Q: The target is a TT1751-like protein from Agaricales: MHNNAKQASTTPADLSTNPPSPTTTMSKSVTNFTGQLVTFTTSVPYAEVITRLETALHKETSSAKWFPAMRAAKSKEDVEKALHDIIGNDDFIYFLQLPMHWVNFFKPGTGSVIVYVIGNPVIAQTMMVEDIRVAFNIPPRILVVGKENGQGTEIHYHLPSAVYAIDDNPALKTAALILDEKLEAFIRKITAESSM

The starting nanobody is: QVQLQESGGGLVQAGGSLRLSCAASAALSDFVEMGWYRQAPGKERAAAAAAFSSGRTYAADSVKGRFTISRDNAKNTVYLQMNSLKPEDTAVYYCAAVGSRGWGRYYWGQGTQVTVSS

Co-folded model of the target and the binder:
Amino acid sequence: MHNNAKQASTTPADLSTNPPSPTTTMSKSVTNFTGQLVTFTTSVPYAEVITRLETALHKETSSAKWFPAMRAAKSKEDVEKALHDIIGNDDFIYFLQLPMHWVNFFKPGTGSVIVYVIGNPVIAQTMMVEDIRVAFNIPPRILVVGKENGQGTEIHYHLPSAVYAIDDNPALKTAALILDEKLEAFIRKITAESSM
Amino acid sequence: QVQLQESGGGLVQAGGSLRLSCAASAALSDFVEMGWYRQAPGKERAAAAAAFSSGRTYAADSVKGRFTISRDNAKNTVYLQMNSLKPEDTAVYYCAAVGSRGWGRYYWGQGTQVTVSS
């Protein structure tokens, strides 16, 4: 009868000090890390930023072709071919978007809000082969916010190298730093202001 | 088709310095990343230091403070200044690059031997 595990703040039978059994049980762990949020601010109006973003992502073709091609793919060569057929030698493809306009029902005047999920599975695999946990962050999510009265646009994203390289793995870190460079170049392209 | 040519390896005593050079057959602006990987005997190849198109740099913890990477865009050349060398720095050092239009595929040099004697 084991109900006499004393209420003495209440030391259960000290099993926490023993080595765990070889059989795996459910467990939880928490790892803290420091992320970085990147913000670009531009005077380019929201609608124009969206047009540039969707054009650069090949959204029309990608929406029609990408997920069917992935369901049919049986090799890395199939993935690479499908990607090249849609985006050529560009870096990023459109996956999906999450309209967030409903936030204005709770806070009027928030402005236009949308999230895009973009990426490149060939780039992604260079990091996922090092740490599969990268997968939940590796398609960058790009938050696009239109300022009130059409006075420009903000783009926000989590810096890849800050959210992927939780463990000390140089191959993962350098691959994530490459993605940092490519993502910044991409965002600069779609937010570029007129030289006037 | 991109060619990378390393030079500057050799034998040096512990505490000494070497400078490695990597000349690229293309402009450095064609690369999002150029850097140095090393393979010690019996170990896998690992990143030592890298330079990125933005001007940012990376160095592995084992070489921070001792190795400095730099670029000369006019000469299409990347340098690795290696100071305070230790016997554990003994390895074949490879220049490597990733194209700005590539999806993470590396170009590799032939490697140059660095040997640090105690």

All structures and outcomes here are computed predictions, not measurements.

The first variant is Y58R in the binder's CDR2, where tyrosine rests against target P170, K173, T174 and L177. What does it do to the interaction?

A: It greatly loosens the predicted interaction. Arginine still reaches K173 and L177 but loses P170 and T174. Giving up the ring and placing a positive charge beside target K173 probably both hurt.

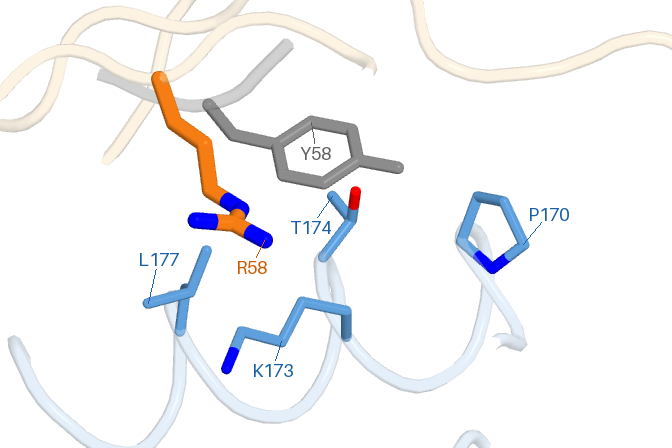
Y58R beside target P170, K173, T174 and L177, with the old side chain gray, the new one orange and target residues blue. The close-ups each come from a single predicted structure, whose polar contacts are dashed; a bond that most other predictions lack is treated as absent in the text.

Q: In CDR3, W103 contacts target L83, H84, I87, N120, V122 and I123 and hydrogen-bonds to the D90 backbone. Would W103L make a stronger or weaker binder?

A: Much weaker, by prediction. No reliable binding arrangement emerges, so leucine's contacts are unknown. In this sequence, the smaller side chain may be too little to anchor the loop.

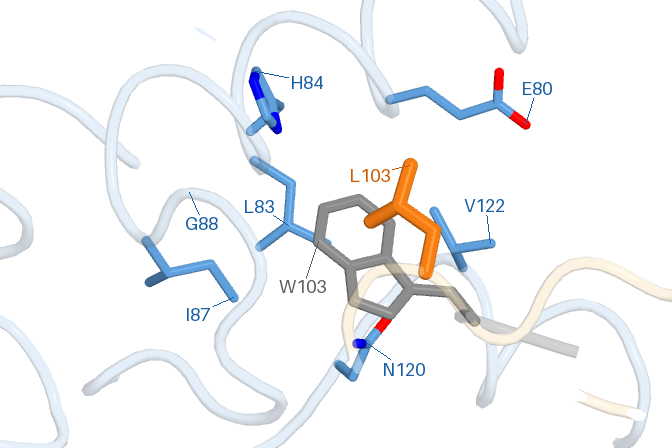
W103L among target L83, H84, I87, N120 and V122.

Q: Next come D30N and E33M in CDR1, with R101G in CDR3. D30 has no lasting contact, E33 meets target I178, and R101 grazes target N89 and K182. How would you characterise the outcome?

A: Improved predicted binding, so this becomes the parent sequence for further substitutions. N30 stays unengaged, M33 meets I178, and the backbones of binder G99 and G101 hydrogen-bond to K182, while that of G102 bonds to N89. Methionine may suit nonpolar I178, and glycine may let the loop settle, but their contributions cannot be separated.

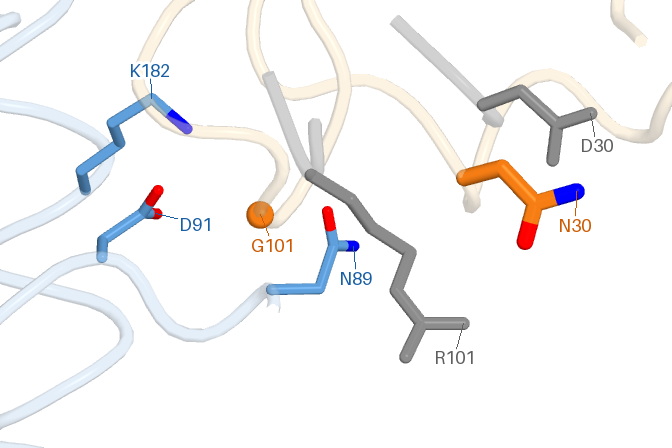
R101G and D30N, with target N89, D91 and K182.

Q: Binder M33 now lies against target I178. What does M33Y do to the interaction?

A: It loosens the modelled interaction. Tyrosine keeps the I178 contact, while binder Y58 loses target T174. The bulky ring may disturb its surroundings, though the contacts offer little explanation.

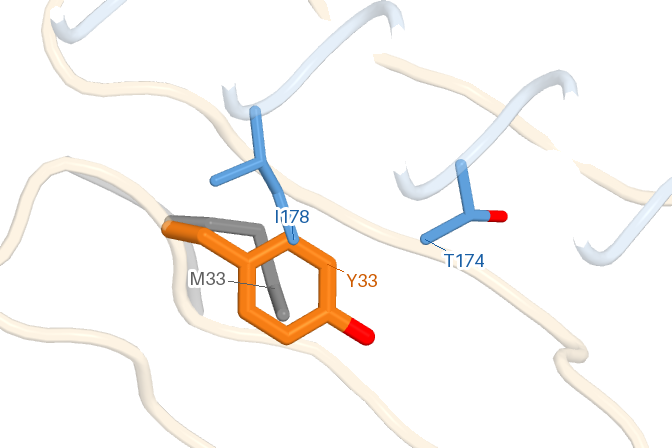
M33Y near target T174 and I178.

Q: Consider R56Y, G101I and G104S together. CDR2's R56 forms salt bridges with target D180 and E181, G101 bonds to target K182, and CDR3's G104 skims target D91, I123 and K182. Stronger or weaker?

A: Predicted to be much weaker. Y56 meets target L177, S104 meets I123, and I101 makes only glancing contact. Losing the salt bridges is a plausible cause, though replacing the glycines could also strain CDR3.

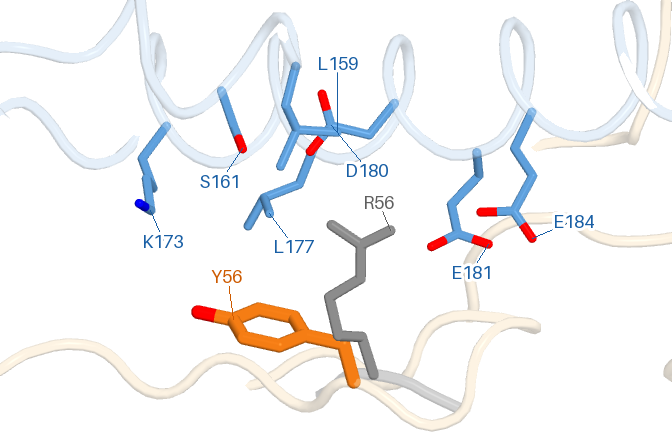
R56Y near target L177, D180, E181 and E184.

Q: Y106 in CDR3 leans on target I178. What is the binding outcome of Y106L?

A: Impaired binding is predicted. Leucine finds no stable partner, and binder G101 and G102 lose their backbone bonds to target K182 and N89. The tyrosine may help position the loop.

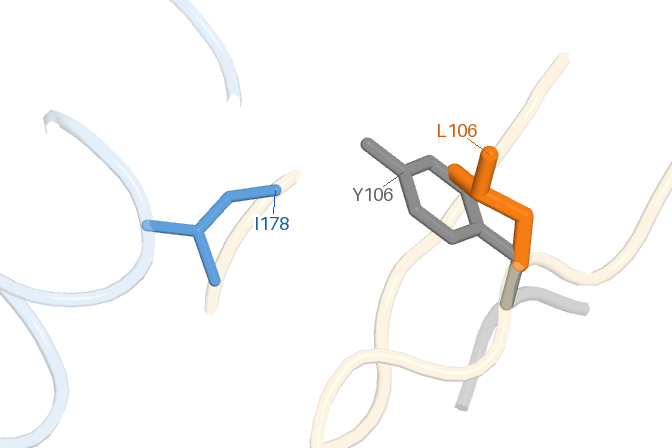
Y106L beside target I178.

Q: In the parent sequence, Y58 touches target K173, T174 and L177. How does Y58K affect the interaction?

A: It is expected to loosen it. Lysine retains K173 and L177 but not T174, and binder Y106 leaves target I178. Like arginine, a flexible, positive side chain seems a poor substitute for the ring.

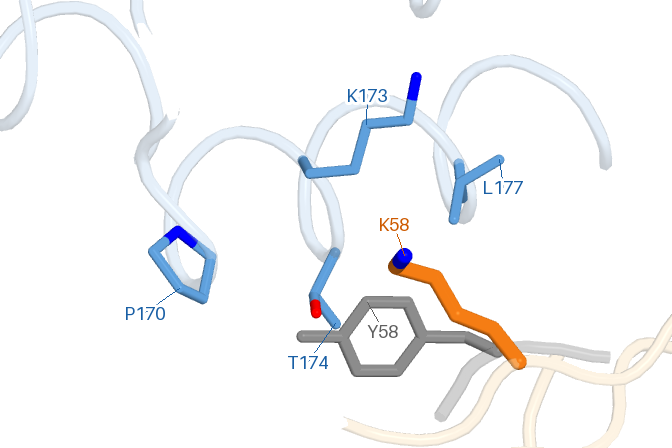
Y58K with target P170, K173, T174 and L177.

Q: Take M33L, G102A and W103M. M33 touches target I178, and G102 bonds to target N89. W103 nestles among target E80, L83, H84, I87 and V122, hydrogen-bonding to G88, D90 and D91. Is the binder stronger or weaker?

A: Much weaker in the prediction. L33 keeps I178, while A102 touches I87 and bonds to target D90 and N120. M103 loses I87 and tryptophan's hydrogen bonds, and binder S53 loses its bond to target E181. Those losses may matter, but no single substitution can be blamed.

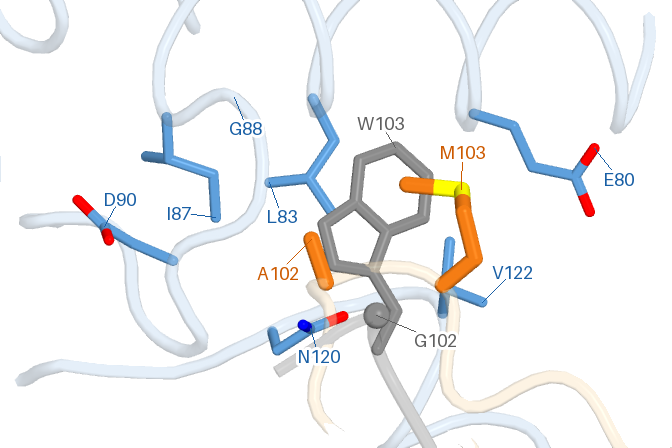
W103M and G102A among target E80, L83, I87, D90, N120 and V122.

Q: Suppose M33Y and W103L are combined, with M33 again starting against target I178 and W103 in its pocket around target L83 and V122. How would you characterise binding?

A: Essentially unchanged, as modelled, and the parent sequence is retained. Y33 reaches target T174 as well as I178, and L103 holds target E80, L83, H84 and V122. Binder A47, Y58 and A60 gain contact with target P170. Each substitution hurts alone, W103L in the starting sequence, so a shifted fit may compensate here.

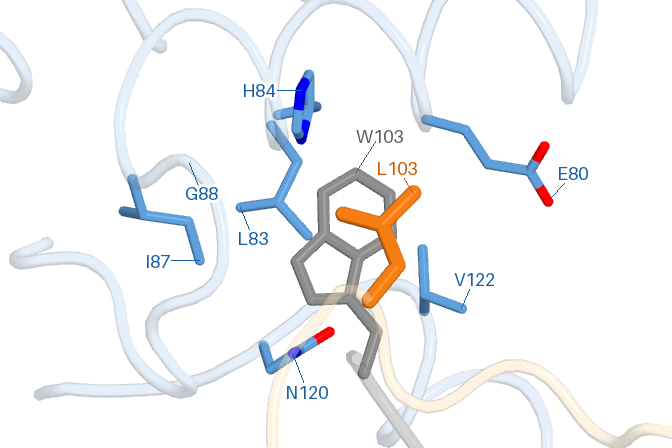
W103L with target E80, L83, H84, I87 and V122.

Q: Binder G104 only brushes target D91, I123 and K182. What does G104N do to the interaction?

A: It tightens the predicted interaction and joins the parent sequence. Asparagine reaches target T126, and the backbone of binder W103 gains a hydrogen bond to K182. A modest polar side chain probably fills space that glycine leaves empty.

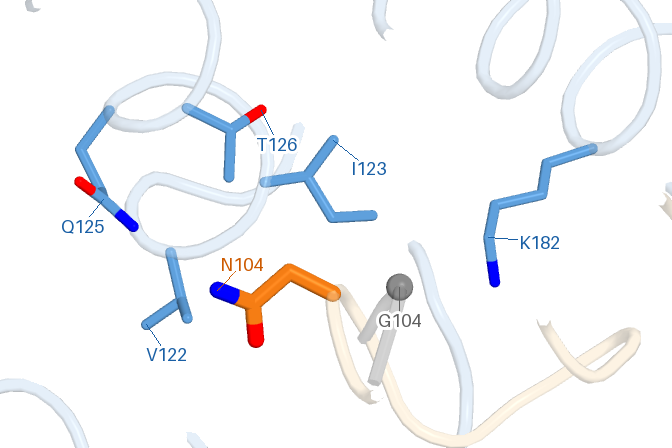
G104N near target I123, T126 and K182.

Q: F52 in CDR2 covers target L177, I178 and E181. Would F52L give a stronger or weaker binder?

A: Weaker, according to the prediction. Leucine touches the same residues, but CDR3 loses backbone bonds to target K182 and N89. The smaller side chain may alter how the nanobody sits.

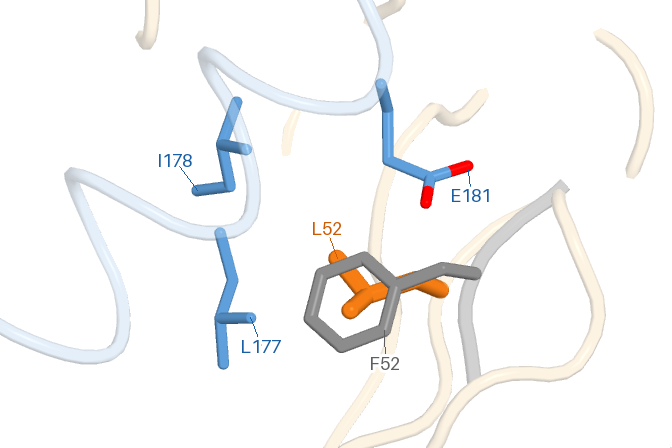
F52L against target L177, I178 and E181.

Q: Now R56N, G101D and N104A. R56 pairs with target D180, G101 bonds to target K182, and N104 touches target T126. What is the binding outcome?

A: Severely impaired predicted binding. N56 trades the salt bridge for a hydrogen bond to target E181, D101 keeps the K182 bond, and A104 shifts to target I123. Binder W103 loses target L83 and I87. Removing a positive charge and adding a negative one may suit this acidic surface poorly, though the effects are entangled.

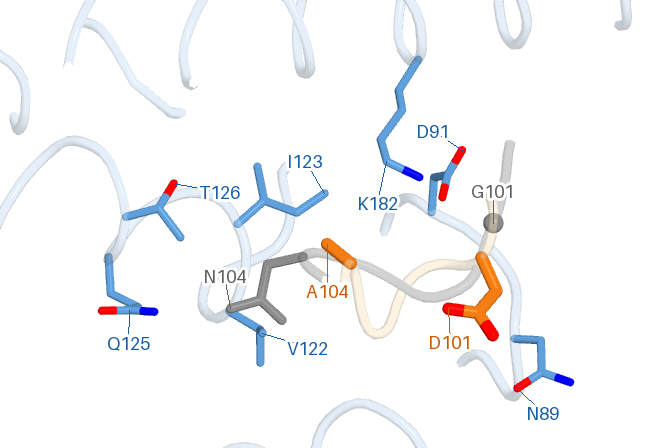
G101D and N104A with target D91, I123, T126 and K182.

Q: With F52 over target L177, I178 and E181, and R56 paired with target D180, what do F52V and R56N do together?

A: They loosen the computed interaction. V52 loses I178, N56 merely grazes E181, and CDR3 again sheds backbone bonds to target K182 and N89. Reduced nonpolar coverage and the missing salt bridge could both contribute.

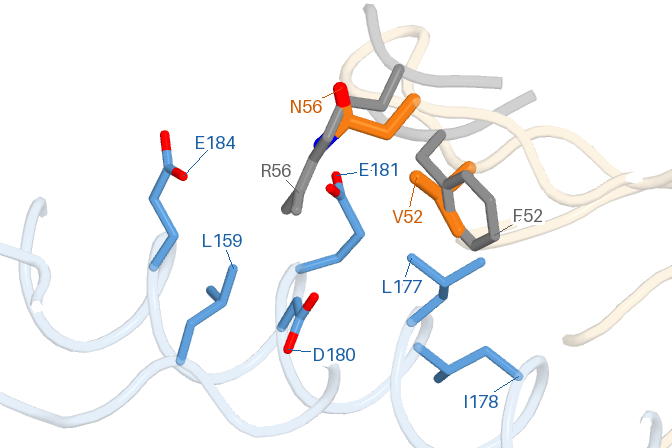
F52V and R56N near target L177, I178, D180 and E181.

Q: Another variant combines Y58H, G101D and W103Y. Y58 contacts target K173, T174 and L177, G101 bonds to target K182, and W103 fills its pocket while bonding to the adjoining target loop. Stronger or weaker?

A: Weaker, as predicted. H58 loses T174, and D101 keeps its backbone bond. Y103 hydrogen-bonds to target H84 and touches V122 but gives up tryptophan's other contacts. The smaller rings may cover their patches less fully, though neither is tested alone.

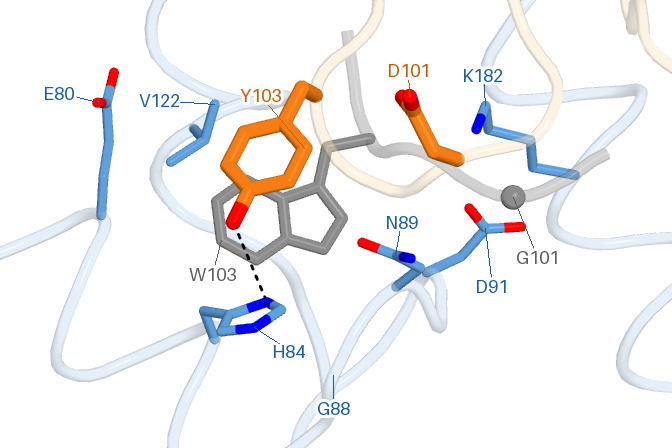
W103Y and G101D with target H84, N89, D91, V122 and K182.

Q: F52L now comes with S100F in CDR3. F52 contacts target L177, I178 and E181, while S100 skims target D91 and K182. How would you characterise the result?

A: Improved binding is predicted, and both are kept. L52 touches L177 and E181, F100 rests on target A185, and binder G101 switches its backbone bond from K182 to D91. Since F52L alone hurts the same parent sequence, S100F appears responsible, probably by adding nonpolar contact. Its effect without F52L is unknown.

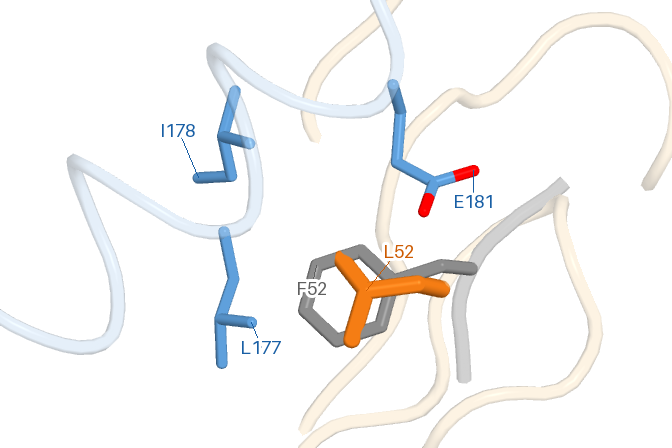
F52L beside target L177, I178 and E181.

Q: Which design is best overall?

A: The one carrying D30N, E33M, F52L, S100F, R101G and G104N, which is predicted to bind far better than the start: QVQLQESGGGLVQAGGSLRLSCAASAALSNFVMMGWYRQAPGKERAAAAAALSSGRTYAADSVKGRFTISRDNAKNTVYLQMNSLKPEDTAVYYCAAVGFGGWNRYYWGQGTQVTVSS

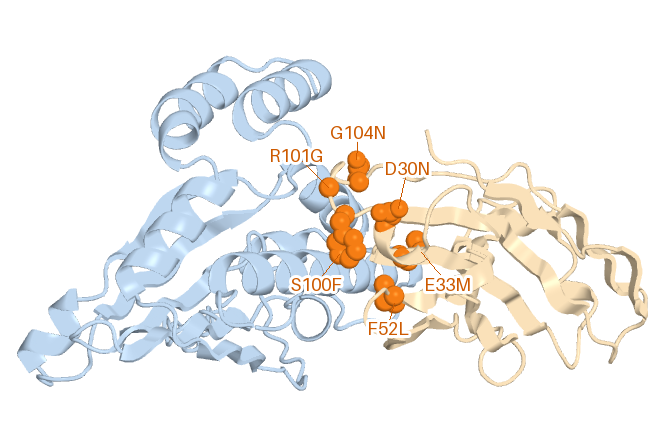
The final complex, with the target pale blue, the binder pale orange and side chains that differ from the start as orange spheres.

Q: What does this target want from a binder?

A: The predictions favor a CDR3 anchored by W103, whose large ring lies among target L83, H84, I87 and V122 while hydrogen-bonding to the nearby backbone. Around it, they favor glycines at 101 and 102 bonding to target D91 and N89, asparagine at 104 reaching target T126, and phenylalanine at 100 over target A185.

Along the target helix, they favor binder Y58 against K173, T174 and L177, positive R56 facing D180 and E181, and small polar S53 and S54 bonding to E181. Flexible, nonpolar M33 suits target I178. Binder position 52 prefers nonpolar bulk, with leucine succeeding only alongside F100.

They argue against a positive charge at binder position 58, leucine at 106, and combinations that remove R56 or G101. Replacing W103 is also best avoided: only leucine paired with Y33 preserves predicted binding.